Designing a minibinder against a histidine kinase dimerization/phospho-acceptor domain-containing protein from Enterobacteriaceae

Target sequence: FIRDISQKRLAEEQLIQAQKIEAVGQLTGGIAHEFNNMLSAIMMANDFLLNAHKPTDPSFQDIMQIKQNATRAATLVRQLLAFSRRQTLRPQV

Starting binder sequence: SRLKAVIEFISAVAAMLKARVREALDNVTRLLRDLDDDDDDTTGDFTTDDVRRAARSARRTLEQIERYIDLFQAGLRDAARMLS

Here is the predicted structure of the unmutated complex.
């Protein structure tokens, strides 16, 4: 009797927790998708910049750094996307 | 708590993402200053205009990403507050 009420309260708390984790996962996945699209556009523009500059050009180093930082950012975005999929594909009861 | 651990992980990745975007913004800002200083007095060079346009497009997109990261971080802070 008393144990049944406690188990029901715990189950309700676990459901609320799972709903919050799922919401965070969905927010993260949506934002990661947008970041990925924008980073792809940056890398396309940066590839043009690389092709338009000689390696001896003083600006070449900055263009290479943009590429490196955008590539690193894209890796982080892929990690967010993979993480968000794990949170939404494993619903909690 | 598991929700707290999830939020902390995502927040750490968001901070690393912002740092990379800020580095890229600094690099493109320097690039644009170099382009404005060196090519200002030549007659319309089609290639120079395309280069400048590409750099400005990258800067705008990086600024948008930074704004989205800031909104995302604010949302994560709100979610963390609702745990307390």
């Amino acid at each position: 009797f008393i144990r049944d009420i406690s188990q029901k309260r715990l189950a309700e708390e676990q459901l609320i927790q799972a709903q919050k984790i799922e919401a965070v996962g969905q927010l993260t996945g949506g934002i990661a998708h947008e970041f990925n699209n924008m980073l792809s556009a940056i890398m396309m523009a940066n590839d043009f910049l690389l092709n338009a500059h000689k390696p001896t050009d003083p600006s070449f180093q900055d263009i290479m750094q943009i590429k490196q930082n955008a590539t690193r950012a894209a890796t982080l975005v892929r990690q967010l996307l993979a993480f968000s999929r794990r949170q939404t594909l494993r619903p909690q009861v | 708590s598991r929700l707290k651990a999830v939020i902390e992980f995502i927040s750490a990745v968001a901070a690393m993402l912002k740092a990379r975007v800020r580095e890229a913004l600094d690099n493109v800002t320097r690039l644009l200053r170099d382009l404005d200083d060196d090519d200002d007095d030549t007659t319309g060079d089609f290639t120079t205009d395309d280069v400048r346009r590409a750099a400005r497009s990258a800067r705008r997109t990086l600024e948008q990403i930074e704004r989205y990261i800031d909104l995302f971080q604010a949302g994560l802070r709100d979610a963390a507050r609702m745990l307390s």

All structures and binding effects described here were computed, and none was observed in an experiment.

The first mutant carried L31I, in the binder's first helix, where Leu31 lay against the target's Leu49 and Ile63. As far as predicted binding went, the edit was beneficial. The isoleucine kept Ile63 and traded Leu49 for the target's Ser59 and Asp62. Branching closer to the backbone may have suited this patch while preserving its hydrophobic cover. The mutant became the reference, the design on which further edits were made.

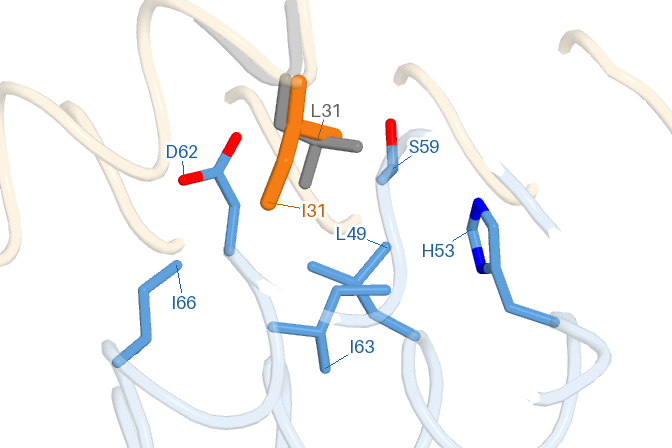
L31I is shown with the old side chain in gray, the new one in orange and the target residues, including Leu49, Ser59, Asp62 and Ile63, in blue. Throughout, dashed lines are the polar contacts of just the one model drawn; the discussion ignores those that don't recur across predictions.

I69L altered a residue of the binder's second helix that rested on the target's Phe35. As a result, affinity was predicted to fall, and the edit was dropped. Leucine still reached Phe35, although a distant contact between the binder's Leu83 and the target's Lys20 disappeared. The contacts offered no clear explanation; isoleucine may simply have fitted the ring better.

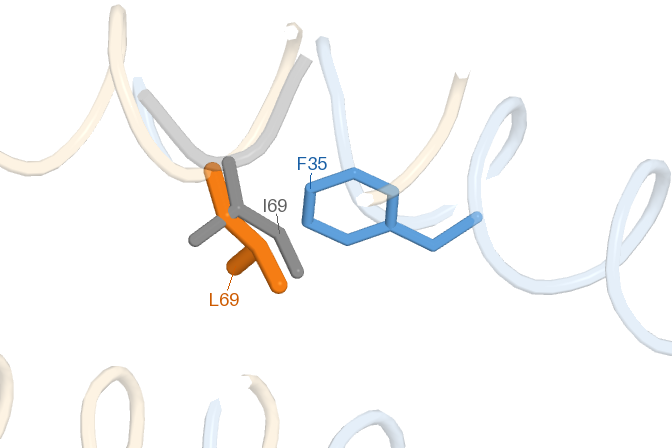
I69L is shown beside the target's Phe35.

A55V enlarged a second-helix alanine that touched the target's Leu49. This mutant was expected to bind far worse and was discarded. It could not be placed reliably on the target, which suggested that there was little room for valine's additional methyl groups where the helix approached Leu49.

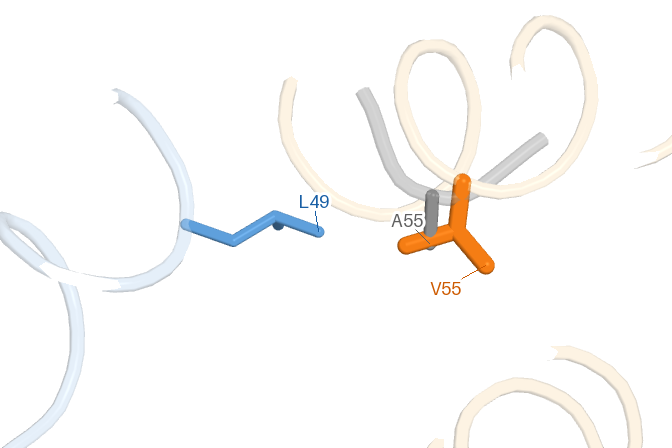
A55V is shown beside the target's Leu49.

E23D shortened a first-helix glutamate that only grazed the target's Asn69. The predicted effect was a probable wash, and the reference stood. Aspartate met Asn69 just as lightly, so side-chain length seemed to matter little here. The contact between the binder's Leu83 and the target's Lys20 vanished again, making its loss an unlikely explanation for the I69L result.

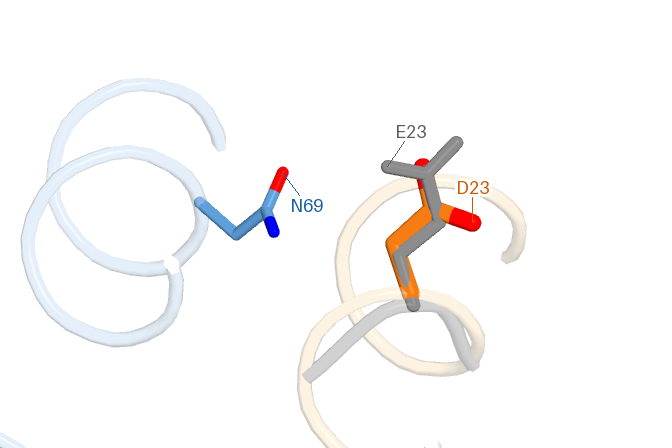
E23D is shown beside the target's Asn69.

The next mutant combined V13A and R30E in the first helix. Val13 had nestled against the target's Leu76 and Leu80, while Arg30 formed a salt bridge with the target's Asp62. For modelled binding, the pair was severely detrimental and was set aside. No dependable complex emerged. Alanine could have left a hydrophobic gap and glutamate could have repelled Asp62, but their shares could not be separated.

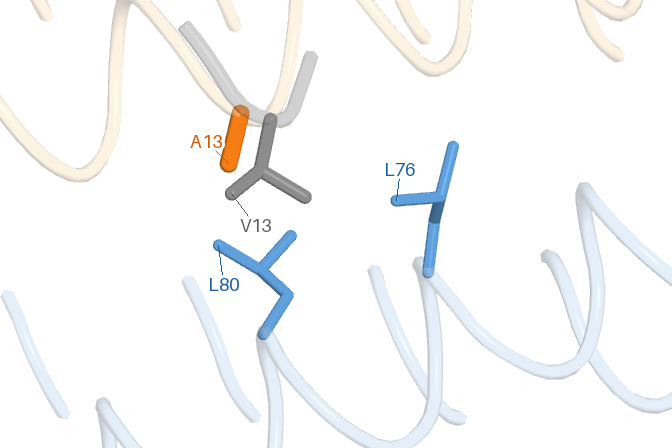
V13A is shown with the target's Leu76 and Leu80.

A24Y and I65F introduced an aromatic ring into each helix. The binder's Ala24 had brushed the target's Ile66 and Asn69, and its Ile65 sat among the target's Phe35, Met38, Leu39 and Ile42. With these edits, much of the computed affinity was lost, and neither was kept. The binding arrangement became uncertain. Either rigid ring might have crowded the interface, particularly at the already well-surrounded position 65.

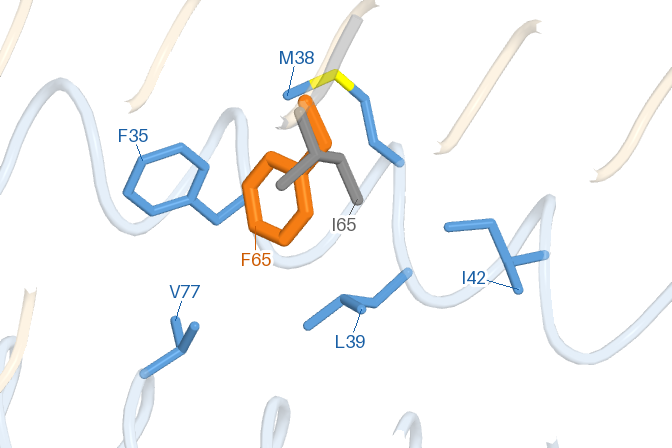
I65F is shown laid onto the earlier design's pose, near the target's Phe35, Met38, Leu39, Ile42 and Val77.

R30M replaced the binder arginine that lay along the target's Asp62 and paired with its charge. This mutant was predicted to bind much worse, leaving the reference unchanged. Methionine, long but neutral, scarcely reached Asp62 and could not form a salt bridge. The positive charge therefore appeared important, in keeping with the earlier result for the mutant containing R30E.

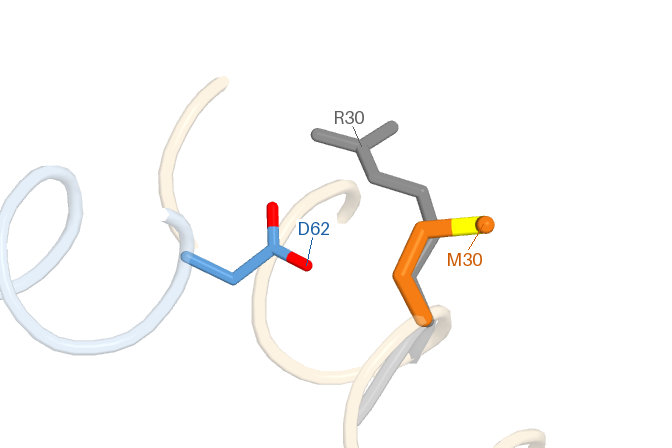
R30M is shown beside the target's Asp62.

F46Y and Y68E were made together. Phe46, in the binder's connecting loop, touched the target's Phe48 and Ala52, while Tyr68, in the second helix, spanned the target's Ile31, Glu34, Phe35 and Met38. The forecast was a large impairment, and the pair was abandoned. The new Tyr46 kept its neighbors and added the target's Asn51. Glu68 stayed against only Phe35 and put a negative charge near Glu34. Lost aromatic cover and repulsion made Y68E the likelier cause, though it was not tested alone.

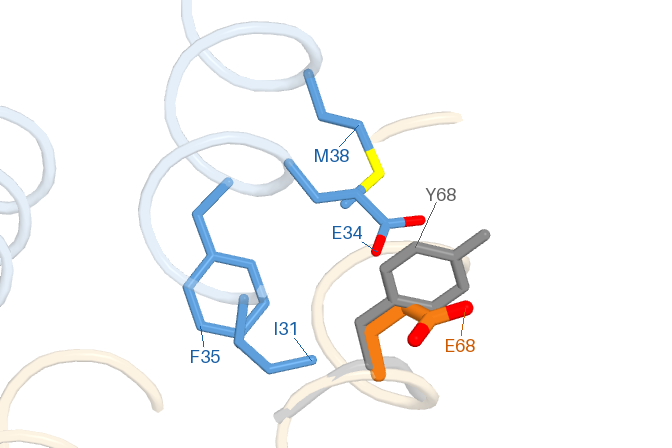
Y68E is shown with the target's Ile31, Glu34, Phe35 and Met38.

I10L and D34R lay toward opposite ends of the first helix. The binder's Ile10 touched the target's Thr28 and Phe83, and its Asp34 hydrogen-bonded to the target's Ser59. In terms of predicted binding, the pair was beneficial, and this mutant became the reference. Leu10 retained Phe83 but not Thr28. Arg34 kept the hydrogen bond, leaned against the target's Pro58 and Ser59, and formed a salt bridge with its Asp62. Placing a positive charge by that aspartate plausibly helped, although neither edit was isolated.

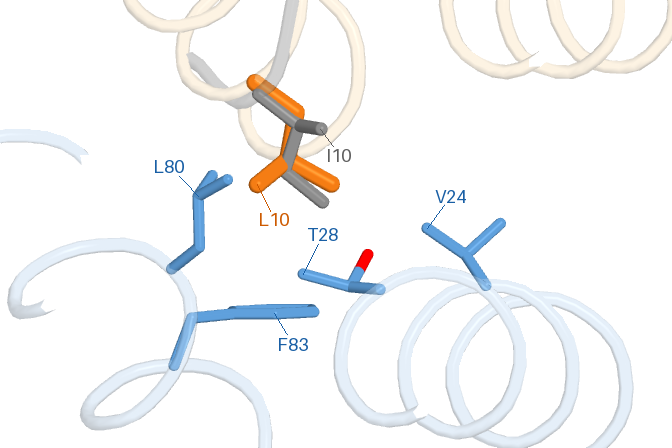
I10L is shown with the target's Val24, Thr28, Leu80 and Phe83.

A24M lengthened the first-helix alanine that lightly touched the target's Ile66 and Asn69. As a result, affinity was neither gained nor lost in the model, and the edit was not retained. Methionine settled against both residues and the target's Ala70, and the binder's Glu23 gained a hydrogen bond to Asn69. However, the binder's Val28 lost Ile66, perhaps offsetting these gains. Position 24 apparently had room for a larger side chain, at least a flexible one.

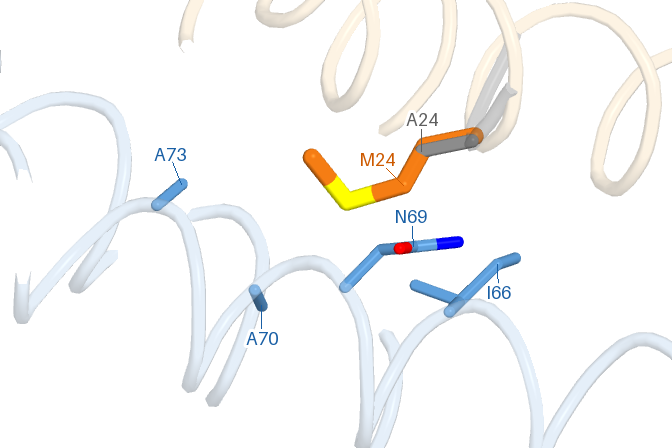
A24M is shown with the target's Ile66, Asn69, Ala70 and Ala73.

L17K and A58R put a positive charge into each helix. The binder's Leu17 had been surrounded by the target's Phe35, Ala73, Leu76 and Val77, while its Ala58 skimmed the target's Ile42 and Ala45. The mutant was expected to bind far worse and went no further. Its position on the target could not be established. Burying charge among nonpolar residues is costly, and either edit could have incurred that cost.

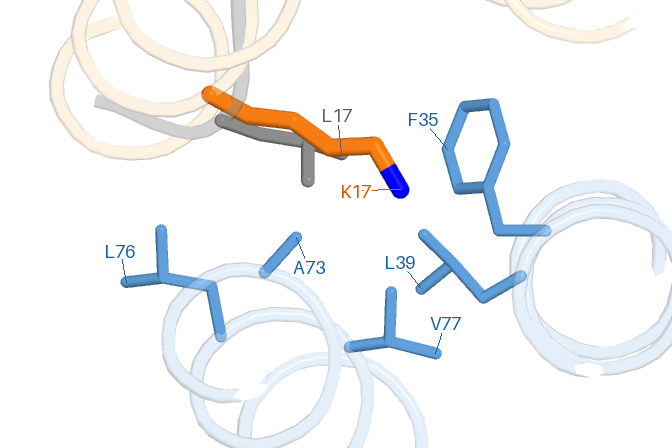
L17K is shown laid onto the earlier design's pose, near the target's Phe35, Leu39, Ala73, Leu76 and Val77.

R20L and V51N came next. Arg20, in the first helix, hydrogen-bonded to the target's Asn69 but lay against its like-charged Arg72. Val51, in the second, made glancing contact with the target's Phe48, Leu49, Ala52 and His53. The computed effect was a probable wash, so the reference remained. Leu20 touched the target's Asn69, Arg72 and Ala73, and Asn51 its Leu49 and His53. Relief of repulsion may have balanced the loss of arginine's hydrogen bond, while the binder's Glu23 gained one to Asn69 and its Val28 lost the target's Ile66.

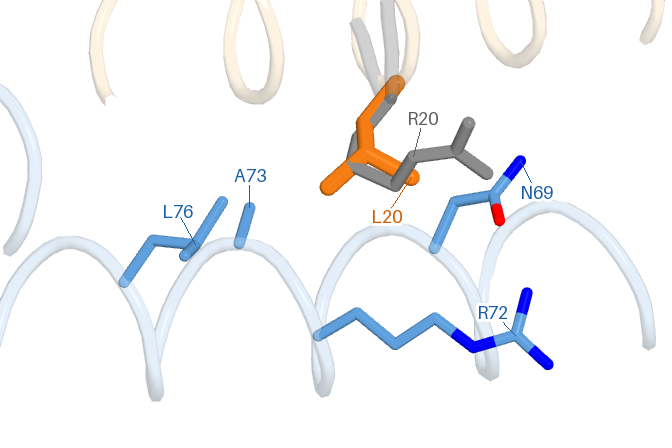
R20L is shown with the target's Asn69, Arg72, Ala73 and Leu76.

L71R and M82S both fell in the second helix, where Leu71 had no lasting contact with the target and Met82 just reached the target's Lys20. As far as predicted binding went, the pair was neutral and was not adopted. Arg71 also stayed clear of the target, while Ser82 made a backbone hydrogen bond to Lys20. Both positions were probably too peripheral to matter much.

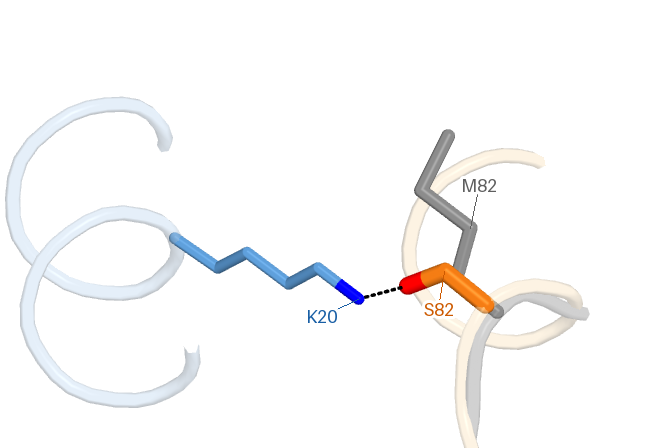
M82S is shown beside the target's Lys20.

V51N was then made alone, replacing the binder valine that bordered the target's Phe48, Leu49, Ala52 and His53. Computed affinity neither rose nor fell appreciably, and the reference was kept. Asparagine again rested on Leu49 and His53, suggesting that this edge tolerated a polar group. The result also implied that R20L had been roughly neutral in the earlier pair.

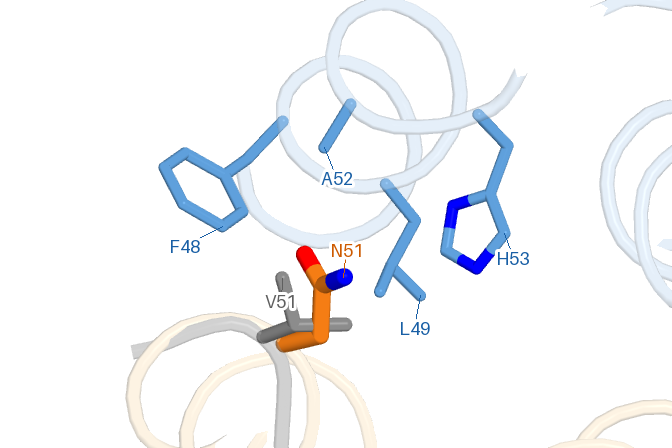
V51N is shown with the target's Phe48, Leu49, Ala52 and His53.

V6A and D41A trimmed the first-helix Val6, which touched the target's Phe83, and the loop residue Asp41, which had no persistent partner on the target. This mutant was predicted to bind about the same and was not carried forward. Ala6 still reached Phe83, and Ala41 came faintly against the target's His53 and Asp57. A methyl group seemed sufficient at position 6.

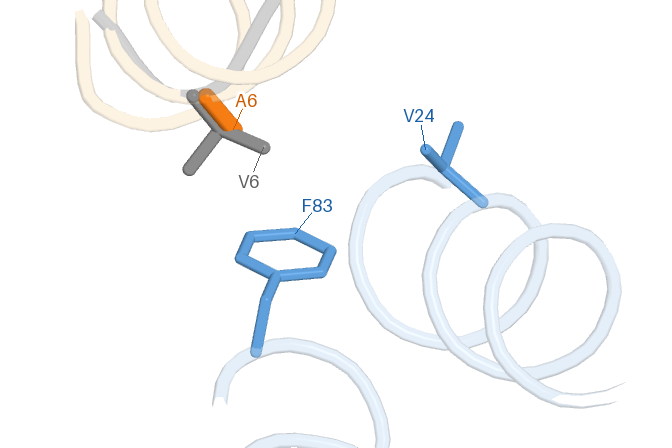
V6A is shown with the target's Val24 and Phe83.

R2D and L3E made the start of the first helix acidic. The binder's Arg2 had grazed the target's Gln17 and Ile21, and its Leu3 lay against the target's Gln17, Lys20 and Ile21. The modelled effect was a probable wash, and the reference stayed. Asp2 lost touch with the target, Glu3 kept only Ile21, and the binder's Ile7 gained the target's Val24. This end of the helix presumably contributed little, or the new contact compensated.

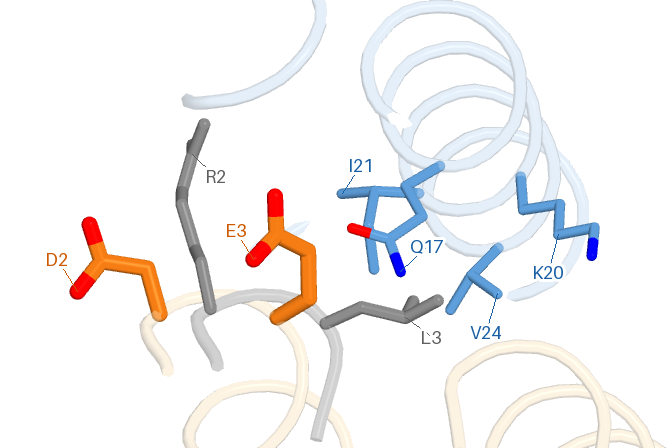
R2D and L3E are shown with the target's Gln17, Lys20, Ile21 and Val24.

The best design overall carried I10L, L31I and D34R. It was predicted to bind better than the starting design, with a confidently modelled interface.

Final binder sequence: SRLKAVIEFLSAVAAMLKARVREALDNVTRILRRLDDDDDDTTGDFTTDDVRRAARSARRTLEQIERYIDLFQAGLRDAARMLS

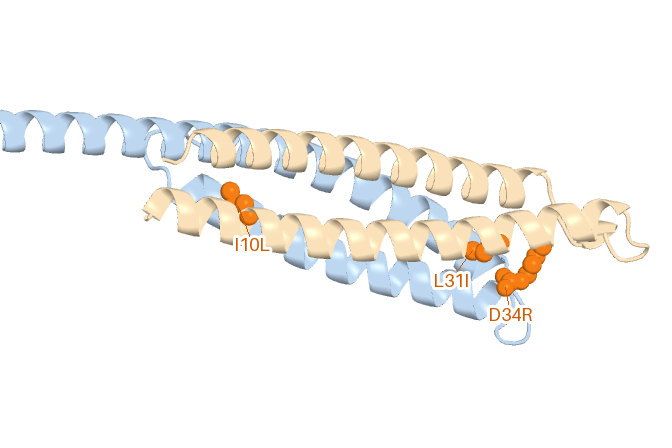
The whole final complex is shown with the target in pale blue, the binder in pale orange and the side chains that differ from the start as orange spheres.

The predictions favored a binder whose two helices covered the target's hydrophobic surface with closely fitted side chains. On the binder, Val13 and Leu17 met the region around the target's Leu76, while Ile65, Tyr68 and Ile69 gathered around its Phe35. Isoleucine was preferred to leucine at binder positions 31 and 69, and a small alanine to valine at 55. The evidence for keeping aliphatic residues at 13, 17 and 65, a small one at 58 and an aromatic one at 68 came only from paired edits.

The clearest polar preference was for positive charge beside the target's Asp62, supplied by the binder's Arg30 and probably reinforced by Arg34. Binder positions 2, 3, 6, 20, 23, 41, 51, 71 and 82 accepted the changes tried without a predicted gain, as did 24 with methionine. The predictions argued against removing the charge at 30 or adding bulk at 55 and, less directly, against burying charges or large rings in the hydrophobic core or placing an acid beside the target's Glu34.